The target is a DUF6303 family protein from an unclassified Streptomyces, possibly a single domain of it. The starting design is an 84-residue minibinder that settles into no reliable position on the target. All structures and binding effects here come from computation, not from experiment.

Target sequence: MFRAQMTNSGDSWCLYVVLLGVEHWPQRVWPSGHGVPTLVERAQALADMGYEIAPAEWWSWGEYGTDPVDPAGHAALYASVQVIRVSLVASR

Starting design: RRERLRRIARRVDRRVREVSDDRVAELFFSVRRNRVYAIIEMPDGNLKILALRLPDRDVSDEEVDRMVDEILRGRRLYYYVAAR

Structure prediction before any mutation:
Amino acid sequence: MFRAQMTNSGDSWCLYVVLLGVEHWPQRVWPSGHGVPTLVERAQALADMGYEIAPAEWWSWGEYGTDPVDPAGHAALYASVQVIRVSLVASR
Amino acid sequence: RRERLRRIARRVDRRVREVSDDRVAELFFSVRRNRVYAIIEMPDGNLKILALRLPDRDVSDEEVDRMVDEILRGRRLYYYVAAR
């Protein structure tokens, strides 16, 4: 199984699949000012990358600080979910 | 402090239901940052983030309601509301 993460970088949401040891991870970036990607939008982006949410898994939200000097300052939110690679053998 | 944040989070949930057709899809808080977060689902399925930055004191239900109303009126995806 793999981990997909969705973060807000700058003012844009980005969803990517973590591939350790790979330089360029598959990702989807929504336009600046776009709202939190909906569950349908996230599922479609994962499918476009060749993944789907793993059975019995769900999105989990967390936060982390973005200002090392002021831990009580701004916080970035992220969502995370386990995904599986979609088999393409039937695609032919 | 945890108990105070839990009480405020429940008030946020109630206020969102009272003043909108939205629902709180996920509710969590940070003791370290003294904040309450809500992921809010609108009727069309779109999601937005409500984040309450709380002062270093107790806040009344009326204060919480005012903070929630201001955030919902703003329609921003994610933002901090400064404490008074």
């Amino acid at each position: 199984m793999f981990r997909a993460q969705m973060t807000n970088s700058g003012d844009s949401w980005c969803l990517y699949v973590v591939l350790l040891g790979v330089e360029h991870w598959p990702q989807r970036v929504w336009p600046s000012g776009h709202g939190v990607p909906t569950l349908v939008e996230r599922a479609q982006a994962l499918a476009d990358m060749g993944y789907e949410i793993a059975p019995a898994e769900w999105w989990s939200w967390g936060e982390y600080g973005t200002d090392p000097v002021d831990p009580a300052g701004h916080a970035a939110l992220y969502a995370s979910v386990q995904v599986i690679r979609v088999s393409l053998v039937a695609s032919r | 402090r945890r108990e105070r944040l839990r009480r405020i989070a429940r008030r946020v949930d109630r206020r969102v239901r009272e003043v909108s057709d939205d629902r709180v899809a996920e509710l969590f808080f940070s003791v370290r940052r003294n904040r309450v977060y809500a992921i809010i689902e609108m009727p069309d399925g779109n999601l937005k983030i409500l984040a309450l930055r709380l002062p270093d004191r107790d806040v009344s239900d009326e204060e919480v309601d005012r903070m929630v109303d201001e955030i919902l009126r703003g329609r921003r995806l994610y933002y901090y509301v400064a404490a008074r």

Each step mutates the template, meaning the best design so far, and is compared with it. Mutations are always in the binder.

Problem 1. R53E reverses a charge on the binder's third strand, and L77A shortens a loop residue. With no settled pose, neither old residue has a known partner. What happens?

Solution. The predicted effect is neutral, and the template stays. Glu53 only grazes target Ala72, and binder Ala77 finds no lasting contact, so neither appears to offer an anchor.

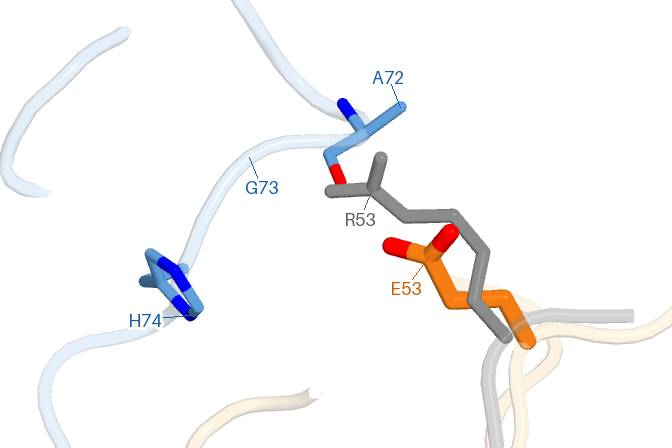
R53E near target Ala72, Gly73 and His74, with the old side chain in gray, the new one in orange and target residues in blue. Dashes in these pictures mark polar contacts in a single prediction; some don't hold up in repeat predictions, and the text doesn't count them.

Problem 2. Y37F removes a hydroxyl on the second strand, and Y80H puts a smaller ring in the C-terminal loop. Neither tyrosine has defined contacts. How does the pair fare?

Solution. It comes out level in the prediction and is not kept. Phe37 rests against target Glu63, Ala75 and Leu77, while His80 brushes Ala72 and Gly73, but these contacts bring no overall gain.

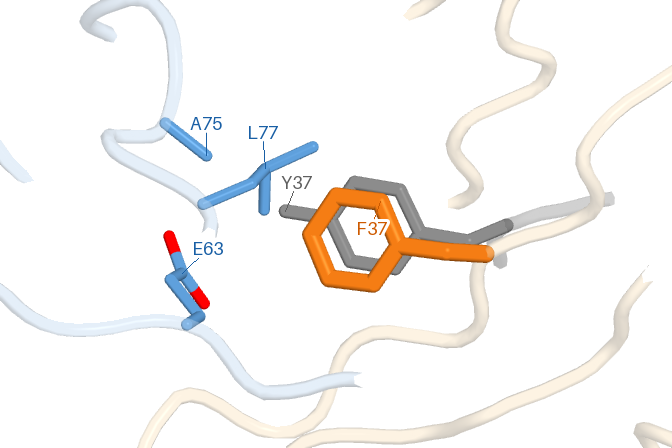
Y37F with target Glu63, Ala75 and Leu77.

Problem 3. V81A trims a branched side chain in the C-terminal loop, and R84Q neutralizes the last side chain. Neither old residue has an established contact. What follows?

Solution. The pair is predicted to stabilize the complex and becomes the template, now with a defined pose. Ala81 lies against target Leu77, and Gln84 lightly touches His74. A smaller residue at 81 may let the tail settle, though this step cannot separate the two mutations.

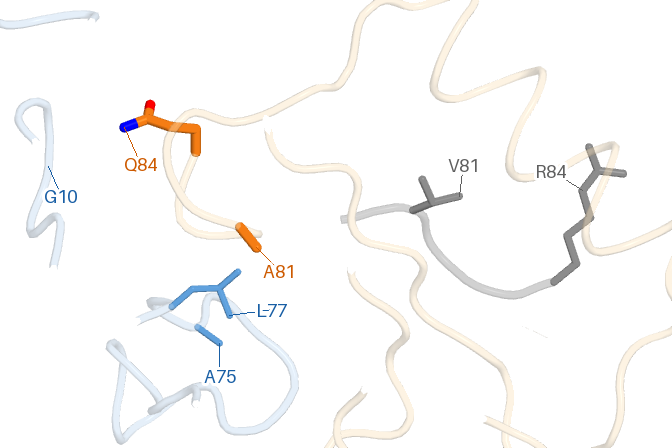
V81A and R84Q with target Gly10, Ala75 and Leu77, the old binder laid onto the new pose.

Problem 4. Arg35, on the second strand, hydrogen-bonds to the backbone of target Ala72 and Gly73, and Ala81 contacts target Leu77. What do R35H and A81I do together?

Solution. The variant comes out behind in the prediction and is dropped. Its pose becomes uncertain. Histidine may be too short to reach the target loop, or isoleucine too bulky at 81; either or both could be responsible.

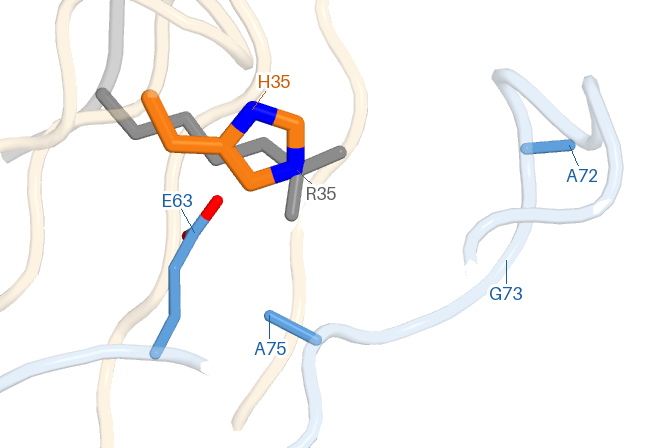
R35H with target Glu63, Ala72, Gly73 and Ala75.

Problem 5. Phe28, on the first strand, lies against target Trp61 and Leu77. F28L keeps the position hydrophobic but removes the ring. How does that compare?

Solution. The mutation is expected to hurt, and Phe28 stays. No dependable pose remains, suggesting that leucine cannot replace the broad aromatic surface between these two hydrophobic residues.

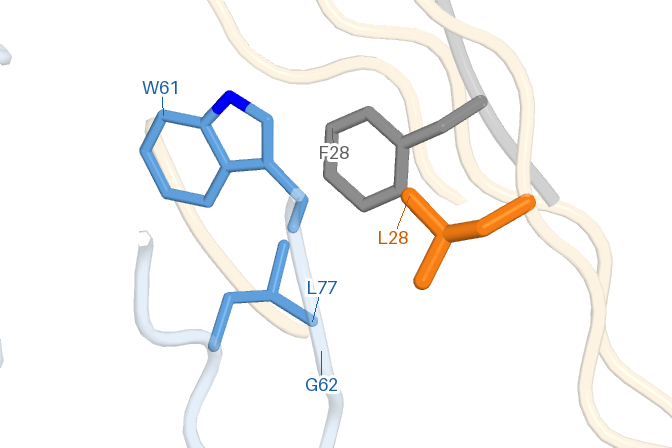
F28L with target Trp61, Gly62 and Leu77.

Problem 6. Ser30, on the first strand, touches and hydrogen-bonds to target Glu63. Loop residue Arg33 forms a salt bridge with that glutamate, contacts Ala75 and bonds to the Pro71 backbone. What is the effect of S30N with R33L?

Solution. The result is a far poorer predicted binder, without a settled pose, and is discarded. Leucine cannot form a salt bridge, and asparagine may fit poorly where serine sat. Disturbing two partners of Glu63 probably explains the loss, though their shares are unknown.

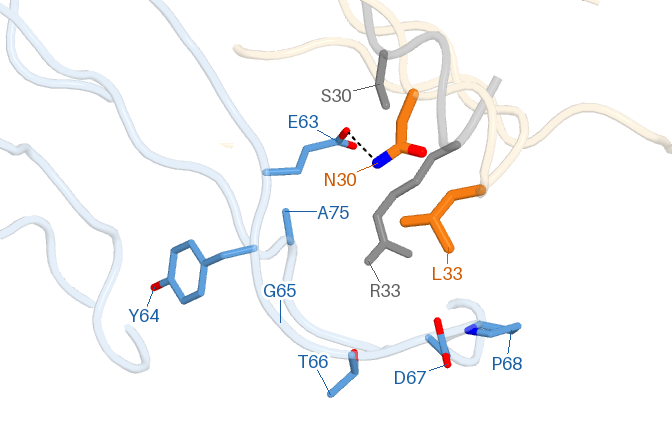
S30N and R33L beside target Glu63 through Pro68 and Ala75.

Problem 7. A81G removes the methyl group that touches target Leu77. What does the prediction show?

Solution. Predicted binding is about unchanged, so Ala81 remains. Gly81 makes no persistent contact, which implies that the methyl contributes little. Any benefit of alanine over the original valine more likely comes from being small.

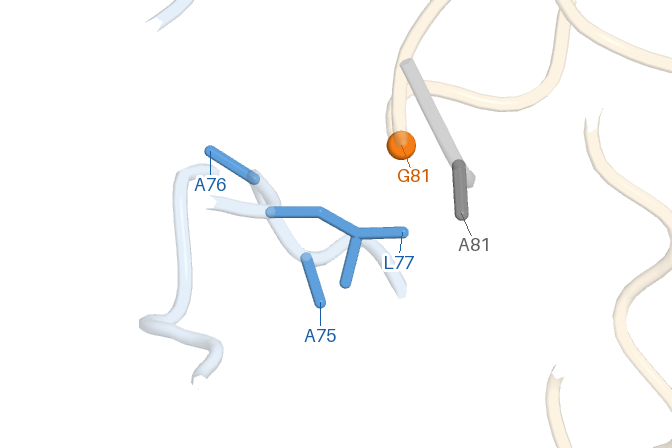
A81G with target Ala75, Ala76 and Leu77.

Problem 8. In the C-terminal loop, Tyr79 hydrogen-bonds through its backbone to target Trp13 and lies over Gly33 and Gly35. How does Y79T change things?

Solution. The predicted effect is positive, and Thr79 joins the template. It keeps the Trp13 bond and the Gly35 contact but leaves Gly33. The contacts alone do not explain the gain; perhaps a compact side chain fits more easily beside this target loop.

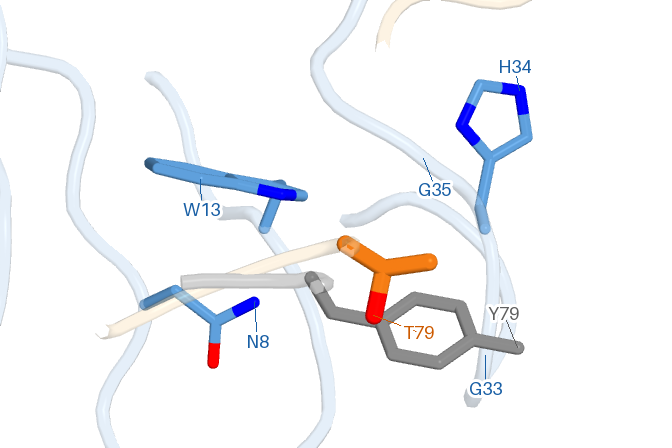
Y79T with target Asn8, Trp13, Gly33, His34 and Gly35.

Problem 9. Ile39, on the second strand, nestles against target Val36 and Trp61. What happens when I39A cuts it to a methyl?

Solution. The change is predicted to destabilize the complex and is not kept. Ala39 holds neither contact, probably leaving a gap where isoleucine buried hydrophobic surface.

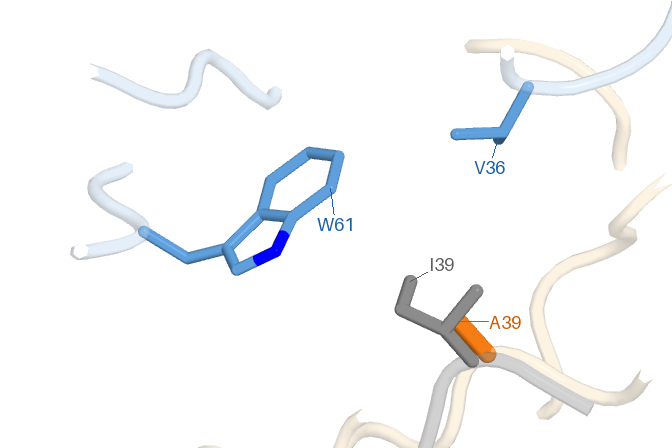
I39A with target Val36 and Trp61.

Problem 10. Tyr37 hydrogen-bonds to target Glu63 and lies against both it and Leu77, while Gln84 skims His74. How do Y37I and Q84H fare?

Solution. They come out behind in the prediction, and the template stands. Ile37 only brushes its two partners, and His84 has no stable contact. Binder Arg35 trades its bonds to target Ala72 and Gly73 for a salt bridge with Glu63, Thr79 gains target His34, and Tyr80 loses target Gly10. Losing the tyrosine's ring and hydroxyl is a plausible cause, but it is not tested alone.

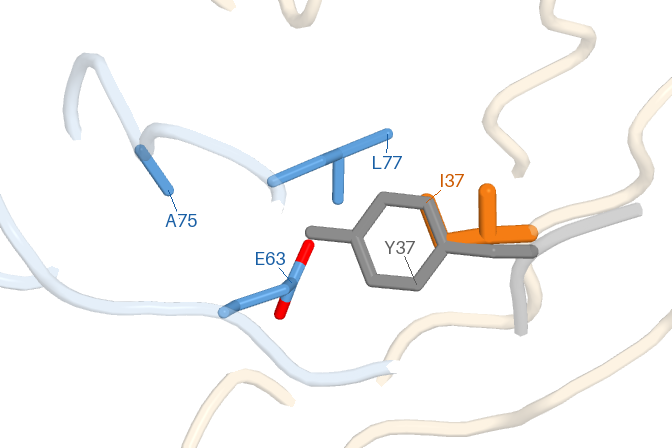
Y37I with target Glu63, Ala75 and Leu77.

Problem 11. R33W places a large, neutral ring where arginine pairs with target Glu63, touches Ala75 and bonds to the Pro71 backbone. What results?

Solution. This is a poorer predicted binder, so Arg33 stays. Trp33 still touches and hydrogen-bonds to Glu63, but the salt bridge and the other two contacts vanish, and binder Tyr80 leaves target Gly10. A neutral donor seems an inadequate substitute for a long, charged side chain here.

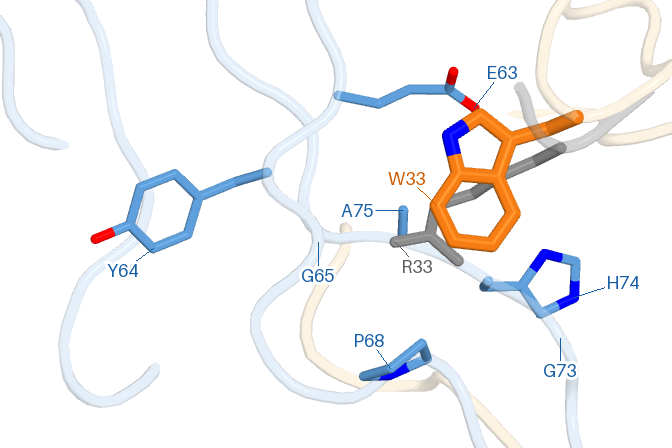
R33W with target Glu63, Tyr64, Gly65, Pro68, Gly73, His74 and Ala75.

Problem 12. Gln84 makes only glancing contact with target His74. What does Q84R, a return to the starting residue, do?

Solution. The predicted effect is negligible, and Gln84 is retained. Arg84 merely skims target Ala72, Gly73 and His74. This points to V81A as the likelier source of the gain in step 3, although the template has since changed at 79.

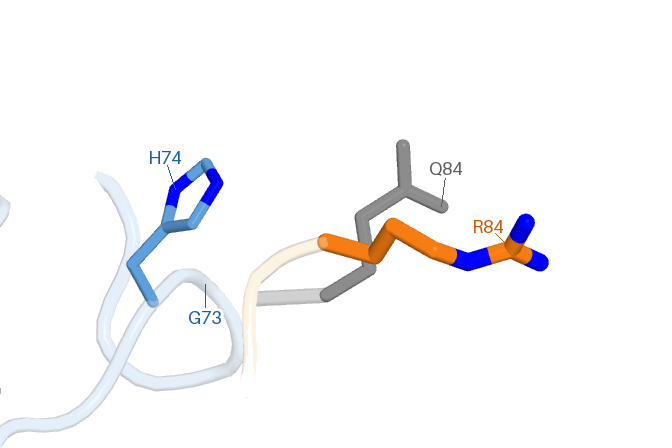
Q84R with target Gly73 and His74.

Problem 13. Q84Y puts an aromatic ring at that same terminal position beside target His74. How does it compare?

Solution. It draws level in the prediction and is not adopted. Tyr84 grazes target Ala72 and Gly73, while binder Arg33 loses target Ala75. With glutamine, arginine and tyrosine performing alike, the position appears peripheral.

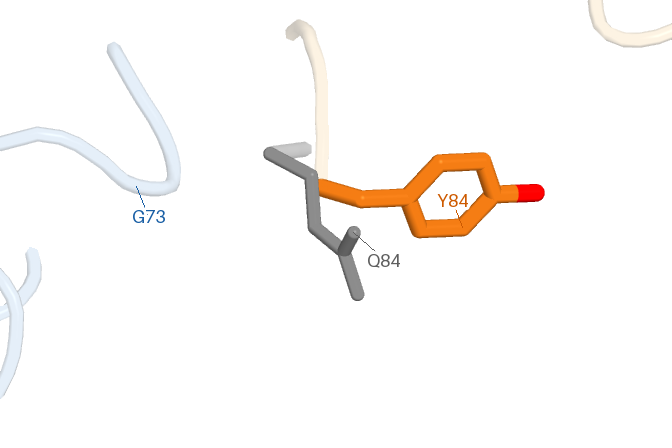
Q84Y with target Gly73.

Problem 14. Leu47, on the third strand, shares a backbone-to-backbone hydrogen bond with target Val36 and lies against Val36 and Thr38. What is the effect of a polar side chain, L47Q?

Solution. The design comes out far ahead in the prediction and becomes the template. Gln47 preserves those contacts and adds hydrogen bonds to the backbone of target Val36 and Pro37. Its amide likely satisfies exposed backbone groups that leucine could only cover.

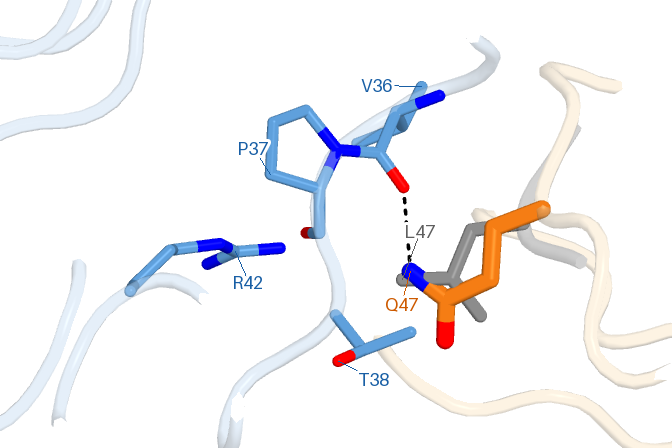
L47Q with target Val36, Pro37, Thr38 and Arg42.

Problem 15. Glu26, on the first strand, forms a salt bridge with target Arg42 and both touches and hydrogen-bonds to Trp61. Ala83, in the tail, brushes target His74. What do E26Q and A83Q bring?

Solution. The pair is predicted to destabilize the complex greatly and is dropped. The pose shifts: Gln26 contacts target Ser60 and Trp61 and bonds to the Trp61 backbone, but has no salt bridge, and Gln83 lacks a steady partner. Binder Phe28, Arg33 and Ile39 lose target Leu77, Ala75 and Val36 respectively, while Phe28, Tyr37 and Asn46 pick up Gly62, Ala75 and Thr38. The missing charge at 26 is the likelier cause, though A83Q may contribute.

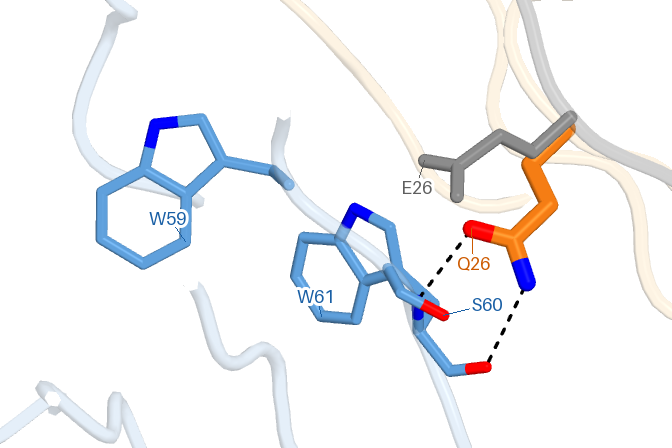
E26Q with target Trp59, Ser60 and Trp61, the old binder laid onto the new pose.

Problem 16. In this template, Arg35 hydrogen-bonds to the backbone of target Gly73. R35K keeps the charge but changes the group carrying it. What happens?

Solution. The mutation is expected neither to help nor to hurt, so Arg35 stays. Lys35 gives up the bond and only brushes target Glu63, and binder Gln47 loses its bond to target Pro37. Neither bond seems essential. This tolerance hints that A81I mattered in step 4, although histidine is not lysine.

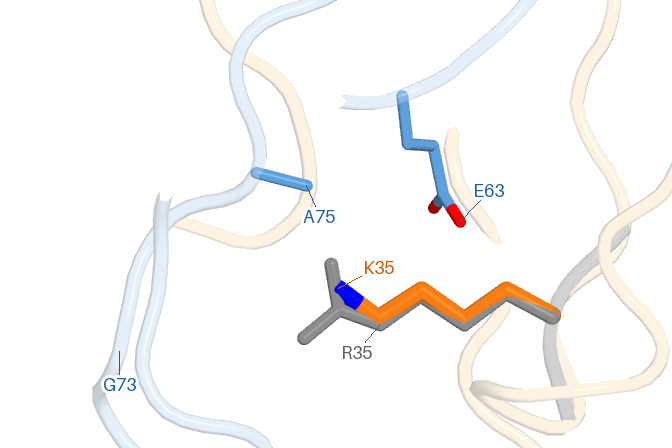
R35K with target Glu63, Gly73 and Ala75.

Problem 17. Phe28 still contacts target Trp61 and Leu77, but the template now carries Thr79 and Gln47. How does F28L fare in this setting?

Solution. The predicted effect is negative, and Phe28 is retained. This time the pose holds, with Leu28 touching Trp61 but not Leu77. As in step 5, the ring appears necessary to span both.

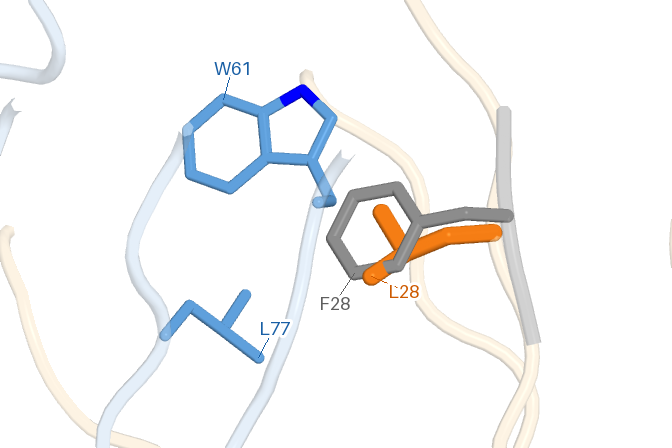
F28L with target Trp61 and Leu77.

The best design is the template from step 14, carrying L47Q, Y79T, V81A and R84Q. It is a far better predicted binder than the start, with a confidently modelled interface.

Final design: RRERLRRIARRVDRRVREVSDDRVAELFFSVRRNRVYAIIEMPDGNQKILALRLPDRDVSDEEVDRMVDEILRGRRLYTYAAAQ

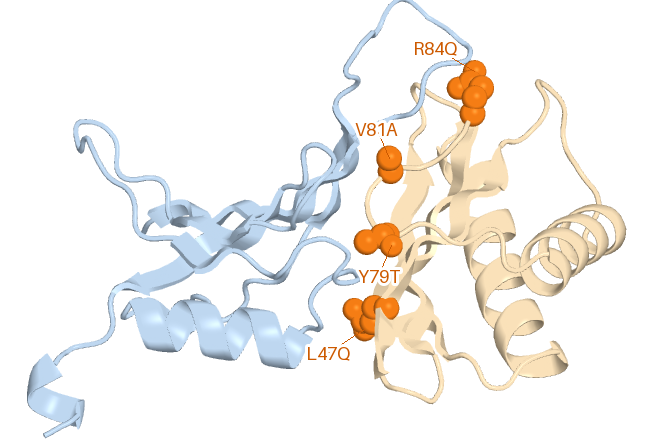
The whole final complex, with the target in pale blue, the binder in pale orange and side chains that differ from the start as orange spheres.

The predictions favor a binder that covers target Val36, Trp61 and Leu77 with substantial hydrophobic side chains: an aromatic ring at 28 and isoleucine at 39, accompanied by the untested Ile49. Around that patch they favor matched polar groups. Gln47, the clearest single gain, bonds to the target backbone at Val36 and Pro37, and positively charged Arg33 pairs with target Glu63. Ser30 and Tyr37, which also bond to Glu63, and Glu26, which pairs with target Arg42, look worth keeping, though they were changed only alongside other residues.

The binder's tail is modelled as holding on through backbone bonds from Thr79 to target Trp13 and from Ala82 to target Ala75, with Tyr80 lying against target Asn8, Gly10 and Trp13. It seems to prefer compact residues at 79 and 81, while 84 tolerates variety and 35 accepts arginine or lysine. The predictions argue against shrinking 28 or 39, removing the charge at 33 and, less certainly, neutralizing 26 or adding bulk at 81.